Designing a nanobody against glutamate racemase

The target is glutamate racemase from Clostridia: MKIGIYDSGIGGLSVLHRALKKMPEAEFIYYADTKHVPYGEKTREQIKGYVEEVLNFLIAKEVDAIVIACNTATSVATKEFRGEFAVPIVGMEPAVKRALKLYQDMQKRILVTATPVTIAGEKLHSLLEKVDTEHEVDLAPLPKLVRFAEAGRFQDPEVDEYLKNSLQSYTLNQYAAVVLGCTHFNYFKQSFRKIFPGEIHFVDGNEGTLRQLKRVLPEQTTPGEPSKVTYYFSGKPVDDEGMKKIQACMMQLDKVYEIK

The starting nanobody, numbered sequentially along its chain: QVQLVESGGALVQPGGSLRLSCAASGFSLSIGLVRWYRQAPGKEREWVAGMTPDGSSISYEDSVKGRFTISRDDARNTVYLQMNSLKPEDTAVYYCNVLGYVDYWGQGTQVTVSS

Here is the predicted structure of the unmutated complex.
């Protein structure tokens, strides 16, 4: 079983990190479109073109399925668009519905953090119209977290300052949970915890996405081989710098995995 | 072709010590991020320790800090986990992982801590 995991950058490593725990027999190809990251600063038309290029690359590698591990790219790559390709393609599952279900009885609000493209997208707003009937959700664009993550700056005081300034107009004690609406935001759970006045919970789309992936995969794989991951940055096998970046990211994800 | 093989797992008494080894073949350990994971019965695999190739960053899961030490011998292409002051809750299968240009996993070695 060979699975392509695609993100604009290193944010999708959070999905891969979870997938390696849940699917230890699968082979993965991880693709980061580092040439065009951050997607949150691109037009929807540009993103659609990038997605098409990457999906074709992964299909040429003979993957059995593809995960678009980028919330921004998922918001652009509709089901109709994904249906044009020869393999199952799963996007990021939205986490806000789960967050509402988990925390609705706490009489507190949910803060959805995401990129500007995701927040402006019809997919998120259509979902909120269906599930946020009590209007408990606030939206916060945090595009600079993508740039911090891509620079490997996970525990930098400037990240803490950015979050404080970006969220200063929000009444932080009203929130039960933060939805990590971009895969890049999973690196920053420690920084989020510093700025909220009480214990804050985190919800992402990773489990839901992997459940959907398992649902669309052929059930029959031959177990027995340890998992293997091959890494590409914008169509090329990772070089020494790319390898070091992935190592730093995976080490950070190991540390923050336990923060719920 | 490529292999990671853990060894050194055993039955030990609480308070005892073990040293696990992970021998790499078919690739060079020297460029790899080395990690140890463990999986107790009925639980998910959990991270234990990690070490960057140049040794500049070493980190441990909180429950093993001060008791476990990760190390590497690049000349022997081997990773080690020295485990001291072992507790019954350390009972698990221990897995070696090396992330270089490719991410490889070992088959695991059983550690049992009981009287």
């Amino acid at each position: 079983m060979k699975i392509g995991i695609y993100d604009s950058g290193i944010g999708g490593l959070s999905v891969l990190h979870r997938a390696l725990k849940k699917m230890p027999e699968a082979e993965f190809i991880y693709y980061a479109d580092t040439k065009h990251v951050p997607y949150g600063e691109k037009t929807r038309e540009q993103i659609k073109g990038y997605v098409e290029e990457v999906l074709n690359f992964l299909i040429a590698k003979e993957v059995d399925a593809i995960v678009i591990a980028c919330n921004t790219a998922t918001s652009v790559a509709t089901k109709e668009f994904r249906g044009e390709f020869a393999v199952p393609i799963v996007g990021m599952e939205p986490a806000v519905k789960r967050a509402l279900k988990l925390y609705q009885d706490m009489q507190k609000r949910i803060l959805v953090t995401a990129t500007p493209v995701t927040i402006a997208g019809e997919k998120l707003h259509s979902l909120l119209e269906k599930v946020d009937t009590e209007h408990e959700v606030d939206l916060a664009p945090l595009p600079k977290l993508v740039r911090f993550a891509e620079a490997g700056r996970f525990q930098d005081p400037e990240v803490d300052e950015y979050l404080k300034n970006s969220l200063q107009s929000y009444t932080l004690n009203q929130y039960a949970a933060v939805v990590l609406g971009c895969t890049h935001f999973n690196y920053f759970k420690q920084s989020f915890r510093k700025i909220f006045p009480g214990e804050i919970h985190f919800v992402d789309g990773n489990e839901g996405t992997l459940r959907q992936l398992k649902r669309v995969l052929p059930e029959q794989t031959t177990p027995g081989e340890p998992s293997k991951v091959t890494y590409y940055f914008s169509g090329k096998p990772v070089d020494d710098e790319g390898m070091k970046k992935i190592q730093a990211c995976m080490m950070q994800l190991d540390k923050v995995y336990e923060i719920k | 072709q490529v292999q990671l093989v853990e060894s050194g797992g055993a039955l030990v008494q609480p308070g005892g010590s073990l040293r696990l080894s992970c021998a790499a073949s078919g690739f060079s350990l020297s460029i790899g991020l080395v990690r140890w994971y463990r999986q107790a019965p009925g639980k998910e695999r959990e991270w234990v320790a990690g070490m960057t190739p140049d040794g500049s960053s070493i980190s441990y899961e909180d429950s093993v800090k001060g008791r476990f030490t990760i190390s590497r011998d690049d000349a022997r292409n081997t990773v080690y986990l020295q485990m001291n002051s072992l507790k019954p809750e350390d009972t698990a299968v221990y897995y070696c992982n090396v992330l270089g240009y490719v991410d490889y996993w070992g088959q695991g070695t059983q550690v049992t801590v009981s009287s």

All structures and outcomes here are computed predictions, with no measured affinities behind them.

1. Is complex formation with the target favoured or disfavoured by the binder swaps L33N+G50S+P53I+Y101R? Prediction: Strongly disfavoured. In the starting nanobody, our first working design, L33 (CDR1) and P53 (CDR2) rest against target Q247, while G50 (CDR2) grazes target M251. Y101 (CDR3) lies across target V238, D239, D240 and M243 and hydrogen-bonds to D240. The mutant cannot be placed reliably on the target, and no single swap can be blamed.

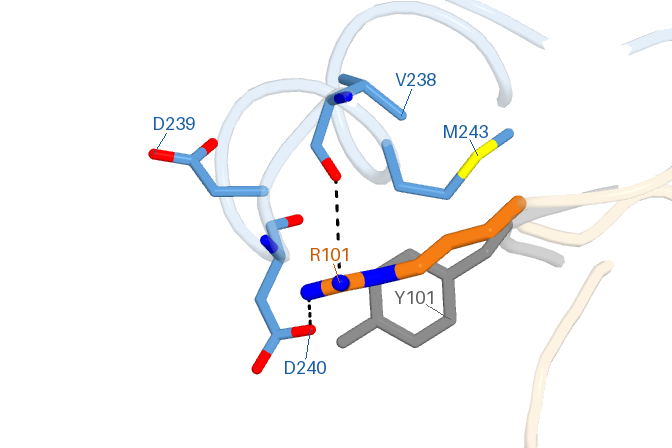
Y101R beside target V238, D239, D240 and M243, with the old side chain gray, the new one orange and target residues blue. Dashes in these pictures mark polar contacts in a single prediction; the description keeps to bonds found in a majority of the models.

2. Does R35L+V102I favour or disfavour binding? Prediction: It strongly disfavours binding. Binder R35 (CDR1) forms a salt bridge with target D254, and binder V102 (CDR3) leans on target K228. No dependable binding mode emerges for the mutant. Valine to isoleucine is a modest change, so the likelier cause is leucine, which leaves the D254 carboxylate without its positive partner.

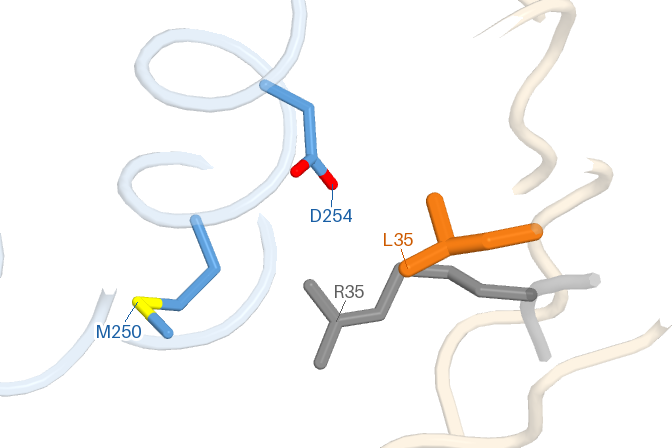
R35L beside target M250 and D254.

3. Is the effect of T52V+Y101V on interface affinity enhancing, neutral or detrimental? Prediction: Highly detrimental. Binder V52 (CDR2) meets target M251 just as threonine did. Binder V101, however, gives up all of tyrosine's contacts and pairs its backbone with target V229, a bond that binder D103 loses. Binder V102 leaves target K228, and framework Y37 loses its hydrogen bond to target D254. CDR3 appears to have slipped, and new contacts with target M250 and M251 do not compensate.

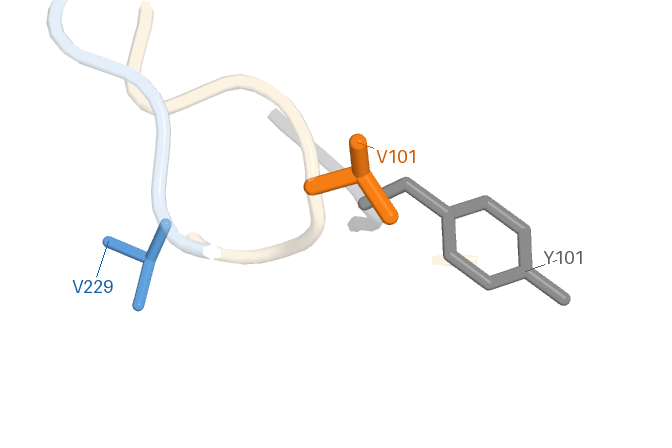
Y101V near target V229, with the two designs superposed.

4. Is complex formation favoured or disfavoured by R35L+Y101N? Prediction: Strongly disfavoured. The mutant's position on the target is uncertain. Leucine cannot pair with target D254, and asparagine is probably too short to cover tyrosine's patch around target D240 and M243. Either loss could be responsible.

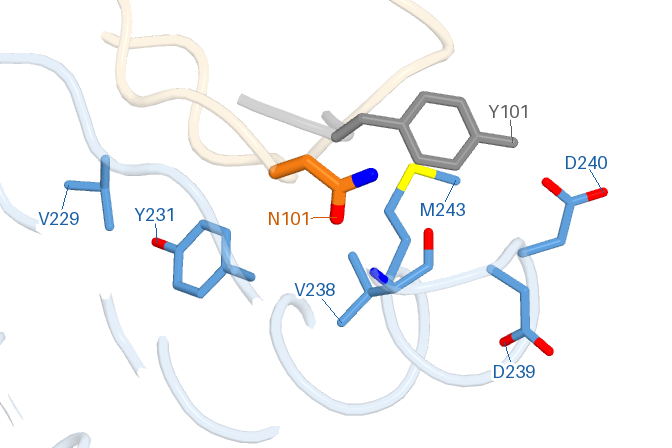
Y101N near target V238, D239, D240 and M243, with the two designs superposed.

5. Does R35F+L99Y favour or disfavour binding? Prediction: It strongly disfavours binding. Binder L99 (CDR3) normally nestles against target I246 and M250, its backbone hydrogen-bonded to target Q247. The mutant is modelled at a different site: F35 touches target H125, while Y99 contacts target H125, V137 and L139 and hydrogen-bonds to the V137 backbone. These contacts seem a poor exchange for the original helical surface and its D254 salt bridge.

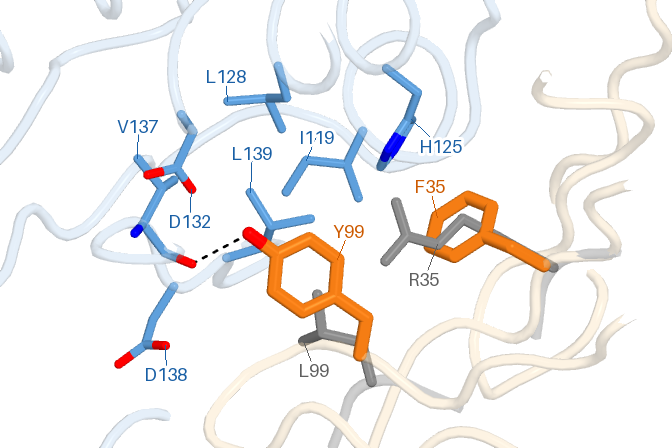
L99Y and R35F near target H125, V137 and L139, with the two designs superposed.

6. Is L33D+Y101N enhancing, neutral or detrimental for affinity? Prediction: Highly detrimental. No trustworthy complex is obtained. Aspartate brings a charge to where leucine lay against target Q247, and burying it would cost favourable interactions with water. Asparagine also removes the broad aromatic surface of binder Y101, so the two effects cannot be separated.

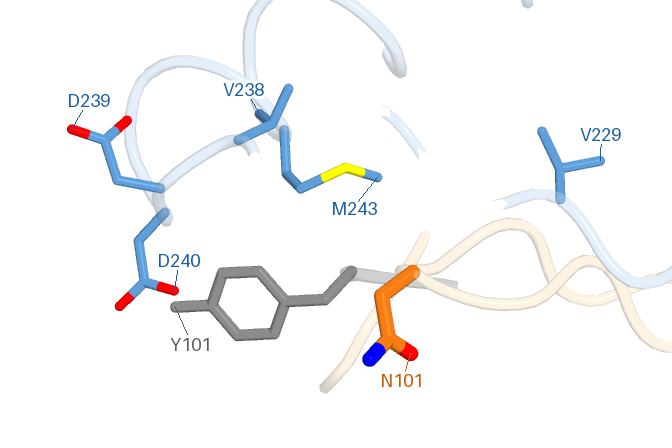
Y101N beside target V229, V238, D239, D240 and M243.

7. Is complex formation favoured or disfavoured by R35K+D103M? Prediction: Disfavoured. Binder K35 keeps the salt bridge to target D254, and the nanobody stays at its site, suggesting that positive charge matters here. In CDR3, M103 touches target L20 but lacks aspartate's backbone pairing with target V229. Binder S59 gains contact with target M251, while framework E44 loses a hydrogen bond to target Y257. The lost bonds, or lysine's more limited hydrogen bonding, may explain the decline.

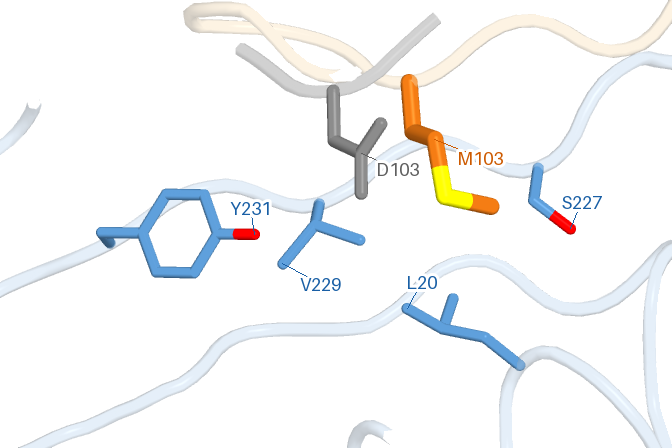
D103M among target L20, S227, V229 and Y231.

8. Does G50W+L99H favour or disfavour binding? Prediction: It strongly disfavours binding. The mutant finds no convincing placement. Tryptophan may be too bulky where glycine only brushed target M251, and polar histidine is probably a poor match for the hydrophobic target residues I246 and M250.

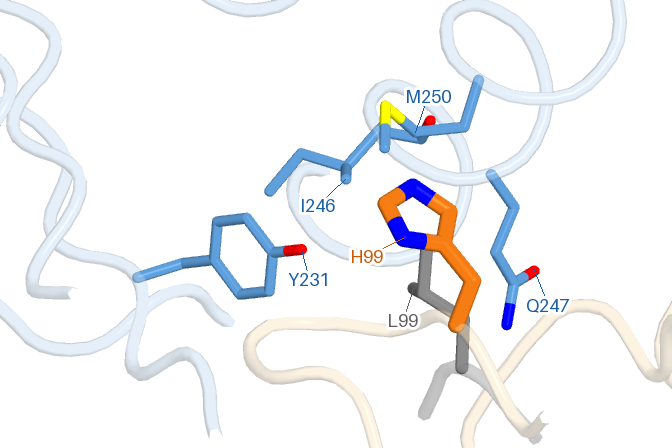
L99H near target Y231, I246, Q247 and M250, with the two designs superposed.

9. Is L33E+R35L enhancing, neutral or detrimental for affinity? Prediction: Highly detrimental. The geometry of the complex is left unresolved. CDR1 trades its leucine beside target Q247 for an acid and loses the arginine that paired with target D254. Both swaps make it more negative, which plausibly suits this partly hydrophobic, partly acidic helix badly.

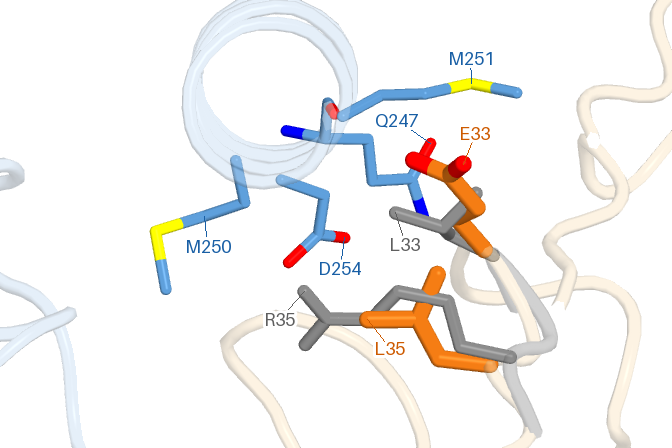
L33E and R35L near target Q247, M250, M251 and D254, with the two designs superposed.

10. Is complex formation favoured or disfavoured by S57R+G100I? Prediction: Strongly disfavoured. Binder S57 (CDR2) only skims target M251, and binder G100 (CDR3) skims target M243 and Q247. With both enlarged, no reliable arrangement is found. Crowding or reduced loop flexibility is possible, but such light contacts do not explain the result.

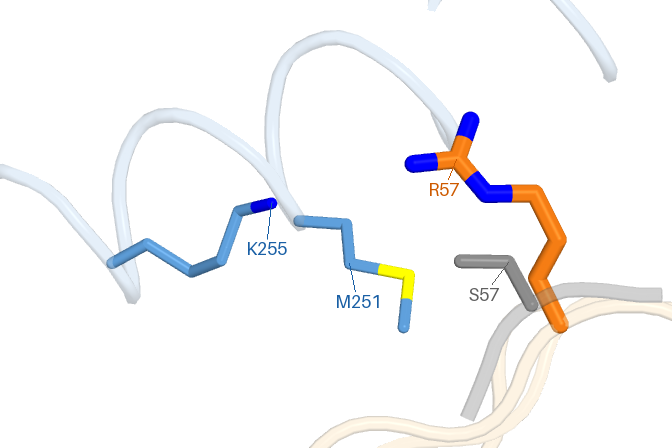
S57R near target M251 and K255, with the two designs superposed.

11. Does S28T+T52L+L99F+Y101R favour or disfavour binding? Prediction: It favours binding, and this mutant becomes the working design. Binder L52 reaches target Q247 and A248 as well as M251. Binder F99 keeps the backbone bond to target Q247 and lies against Q247 and M250, though it leaves I246. Binder R101 replaces tyrosine's contacts with a salt bridge to target D240 and a hydrogen bond to the target V238 backbone. T28 (CDR1) makes no lasting contact.

Binder L33 and S59 gain contacts with target M250 and M251 respectively, while binder E44 loses target K22 and Y257 and binder V102 loses target K228. Wider helix coverage and charge pairing probably outweigh these losses, though the credit is shared. Y101R was also in mutant 1, so it evidently does not prevent predicted binding by itself.

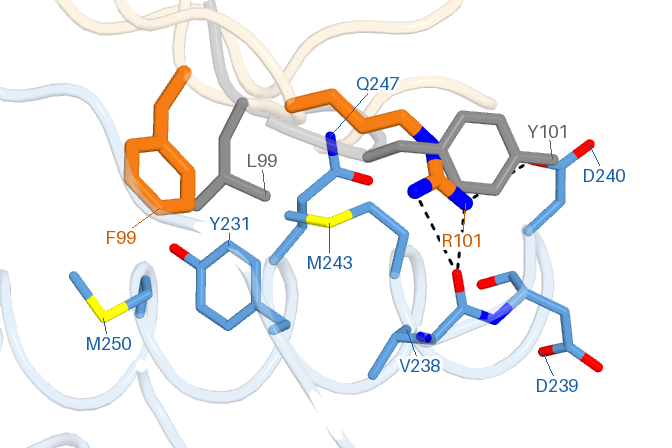
Y101R and L99F beside target V238, D240, M243, Q247 and M250.

12. Is S56D+V102Q enhancing, neutral or detrimental for affinity? Prediction: Enhancing, and both swaps are carried forward. Neither position 56 (CDR2) nor 102 (CDR3) holds a steady target contact, before or after. Elsewhere, binder F99 gains contact with target I246, and binder E44 with target K21. The benefit may be indirect, since the swapped residues' own contacts do not account for it.

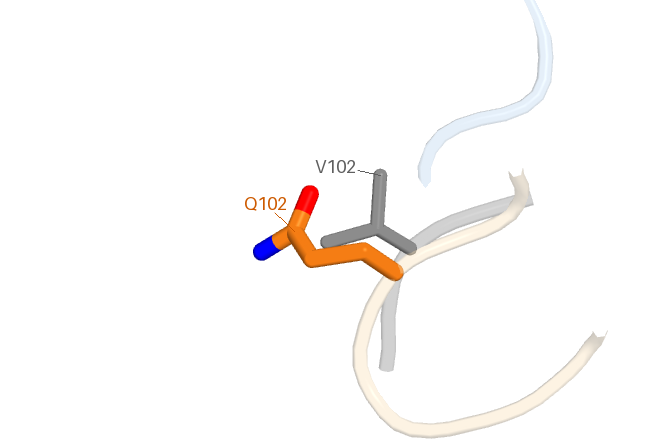
V102Q, with no target residue close enough to be drawn.

13. Is complex formation favoured or disfavoured by G32P+I58D+R101H+D103N? Prediction: Disfavoured. Binder H101 still touches target M243 but loses arginine's salt bridge to target D240 and hydrogen bonds to the target V238 and D239 backbone. Shorter and mostly neutral, histidine is a likely contributor. Binder P32 (CDR1) grazes target Q247 as glycine did, D58 (CDR2) loses a faint contact with target M251, and N103 settles against target S227. Backbone bonds from binder I31 to target Q247 and binder Y60 to target K255 also disappear, as does binder L33's contact with target M250.

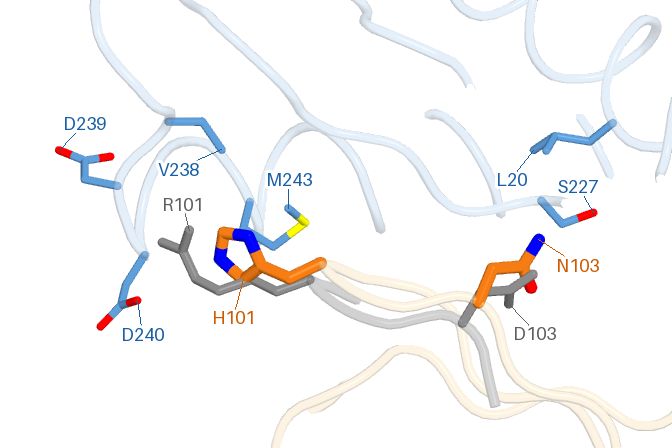
R101H and D103N near target S227, V238, D239, D240 and M243.

14. Does S57R+G100I, applied to the current working design, favour or disfavour binding? Prediction: It favours binding, and the pair is kept. Binder R57 only brushes target A248 and M251, but binder I100 forms a backbone hydrogen bond to target Q247, and its neighbour R101 gains one to target Y231. Binder E44 loses its salt bridge with target K21. These same swaps fared badly in mutant 10, so their value depends on context. With F99 and R101 alongside, isoleucine may help hold CDR3 in a shape suited to these backbone bonds.

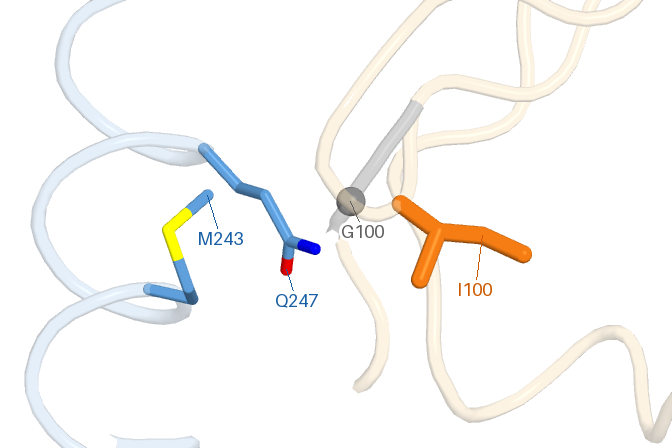
G100I beside target M243 and Q247.

15. Is P53S+D103G enhancing, neutral or detrimental for affinity? Prediction: Roughly neutral, so the working design stands. Binder P53 now only grazes target Q247, and serine does little more, skimming target K244 and Q247. Glycine drops binder D103's faint contacts with target L20 and P226. Binder E44 regains its salt bridge to target K21, while binder F99 loses its backbone bond to target Q247, changes that may offset each other.

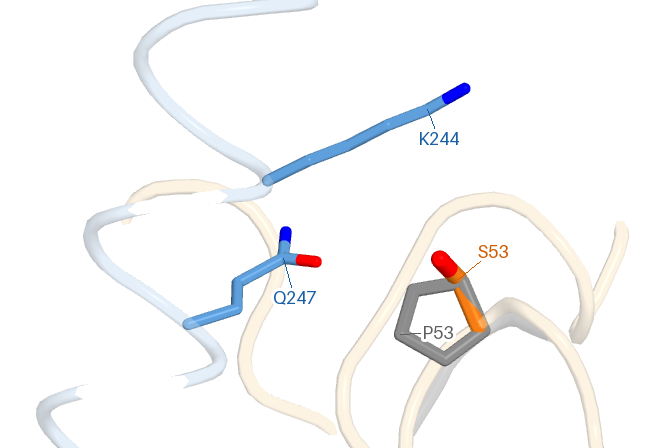
P53S beside target K244 and Q247.

16. Is complex formation favoured or disfavoured by R101F+Q102E? Prediction: Strongly disfavoured. Binder F101 retains only the contact with target M243, losing the salt bridge to target D240 and hydrogen bonds to target Y231, V238 and D239. Binder Q102 has come to rest against target K228, but glutamate hardly reaches it, despite their opposite charges. Losing arginine's polar network is the likelier cause, as in mutant 13.

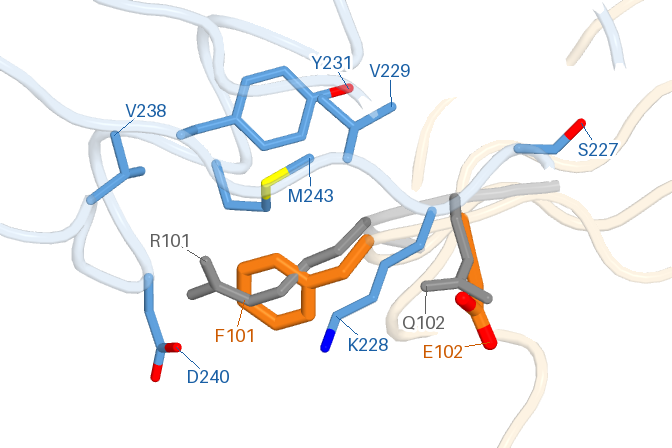
R101F and Q102E near target K228, Y231, V238, D240 and M243.

The best design overall is mutant 14, carrying S28T+T52L+S56D+S57R+L99F+G100I+Y101R+V102Q. It has a confidently modelled interface and is predicted to bind far better than the starting nanobody.

Its sequence is: QVQLVESGGALVQPGGSLRLSCAASGFTLSIGLVRWYRQAPGKEREWVAGMLPDGDRISYEDSVKGRFTISRDDARNTVYLQMNSLKPEDTAVYYCNVFIRQDYWGQGTQVTVSS

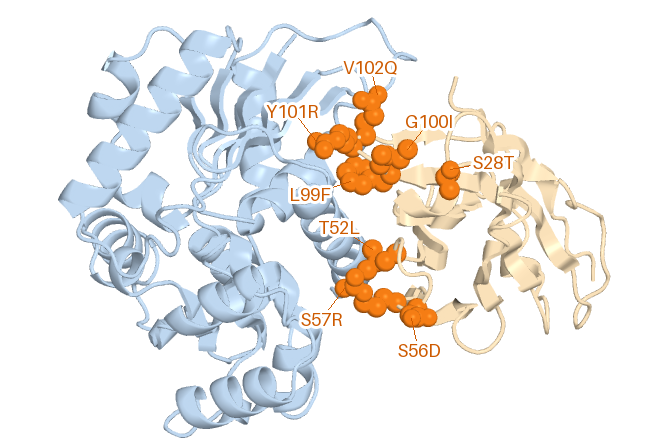
The final complex, with the target pale blue, the binder pale orange and side chains that differ from the start as orange spheres.

What does this target want from a binder? The predictions favour hydrophobic side chains along its helix from I246 to M251, supplied by binder L33, L52 and F99, with the backbones of binder residues 31, 99 and 100 hydrogen-bonded to target Q247. They favour a positive charge at either end of that patch: binder R35 for target D254, and binder R101 for target D240 and the nearby loop backbone. The framework helps too, with W47 against target D254 and K255, and D62 paired with K255.

The predictions argue against uncharged residues at binder position 35, polar or acidic ones at 33, histidine at 99, and replacing R101 with histidine or phenylalanine. Binder positions 53 and 103 appear more tolerant in the final design. Because every mutant combines swaps, these preferences are inferences, and a swap disfavoured in one design may be favoured once its surroundings change.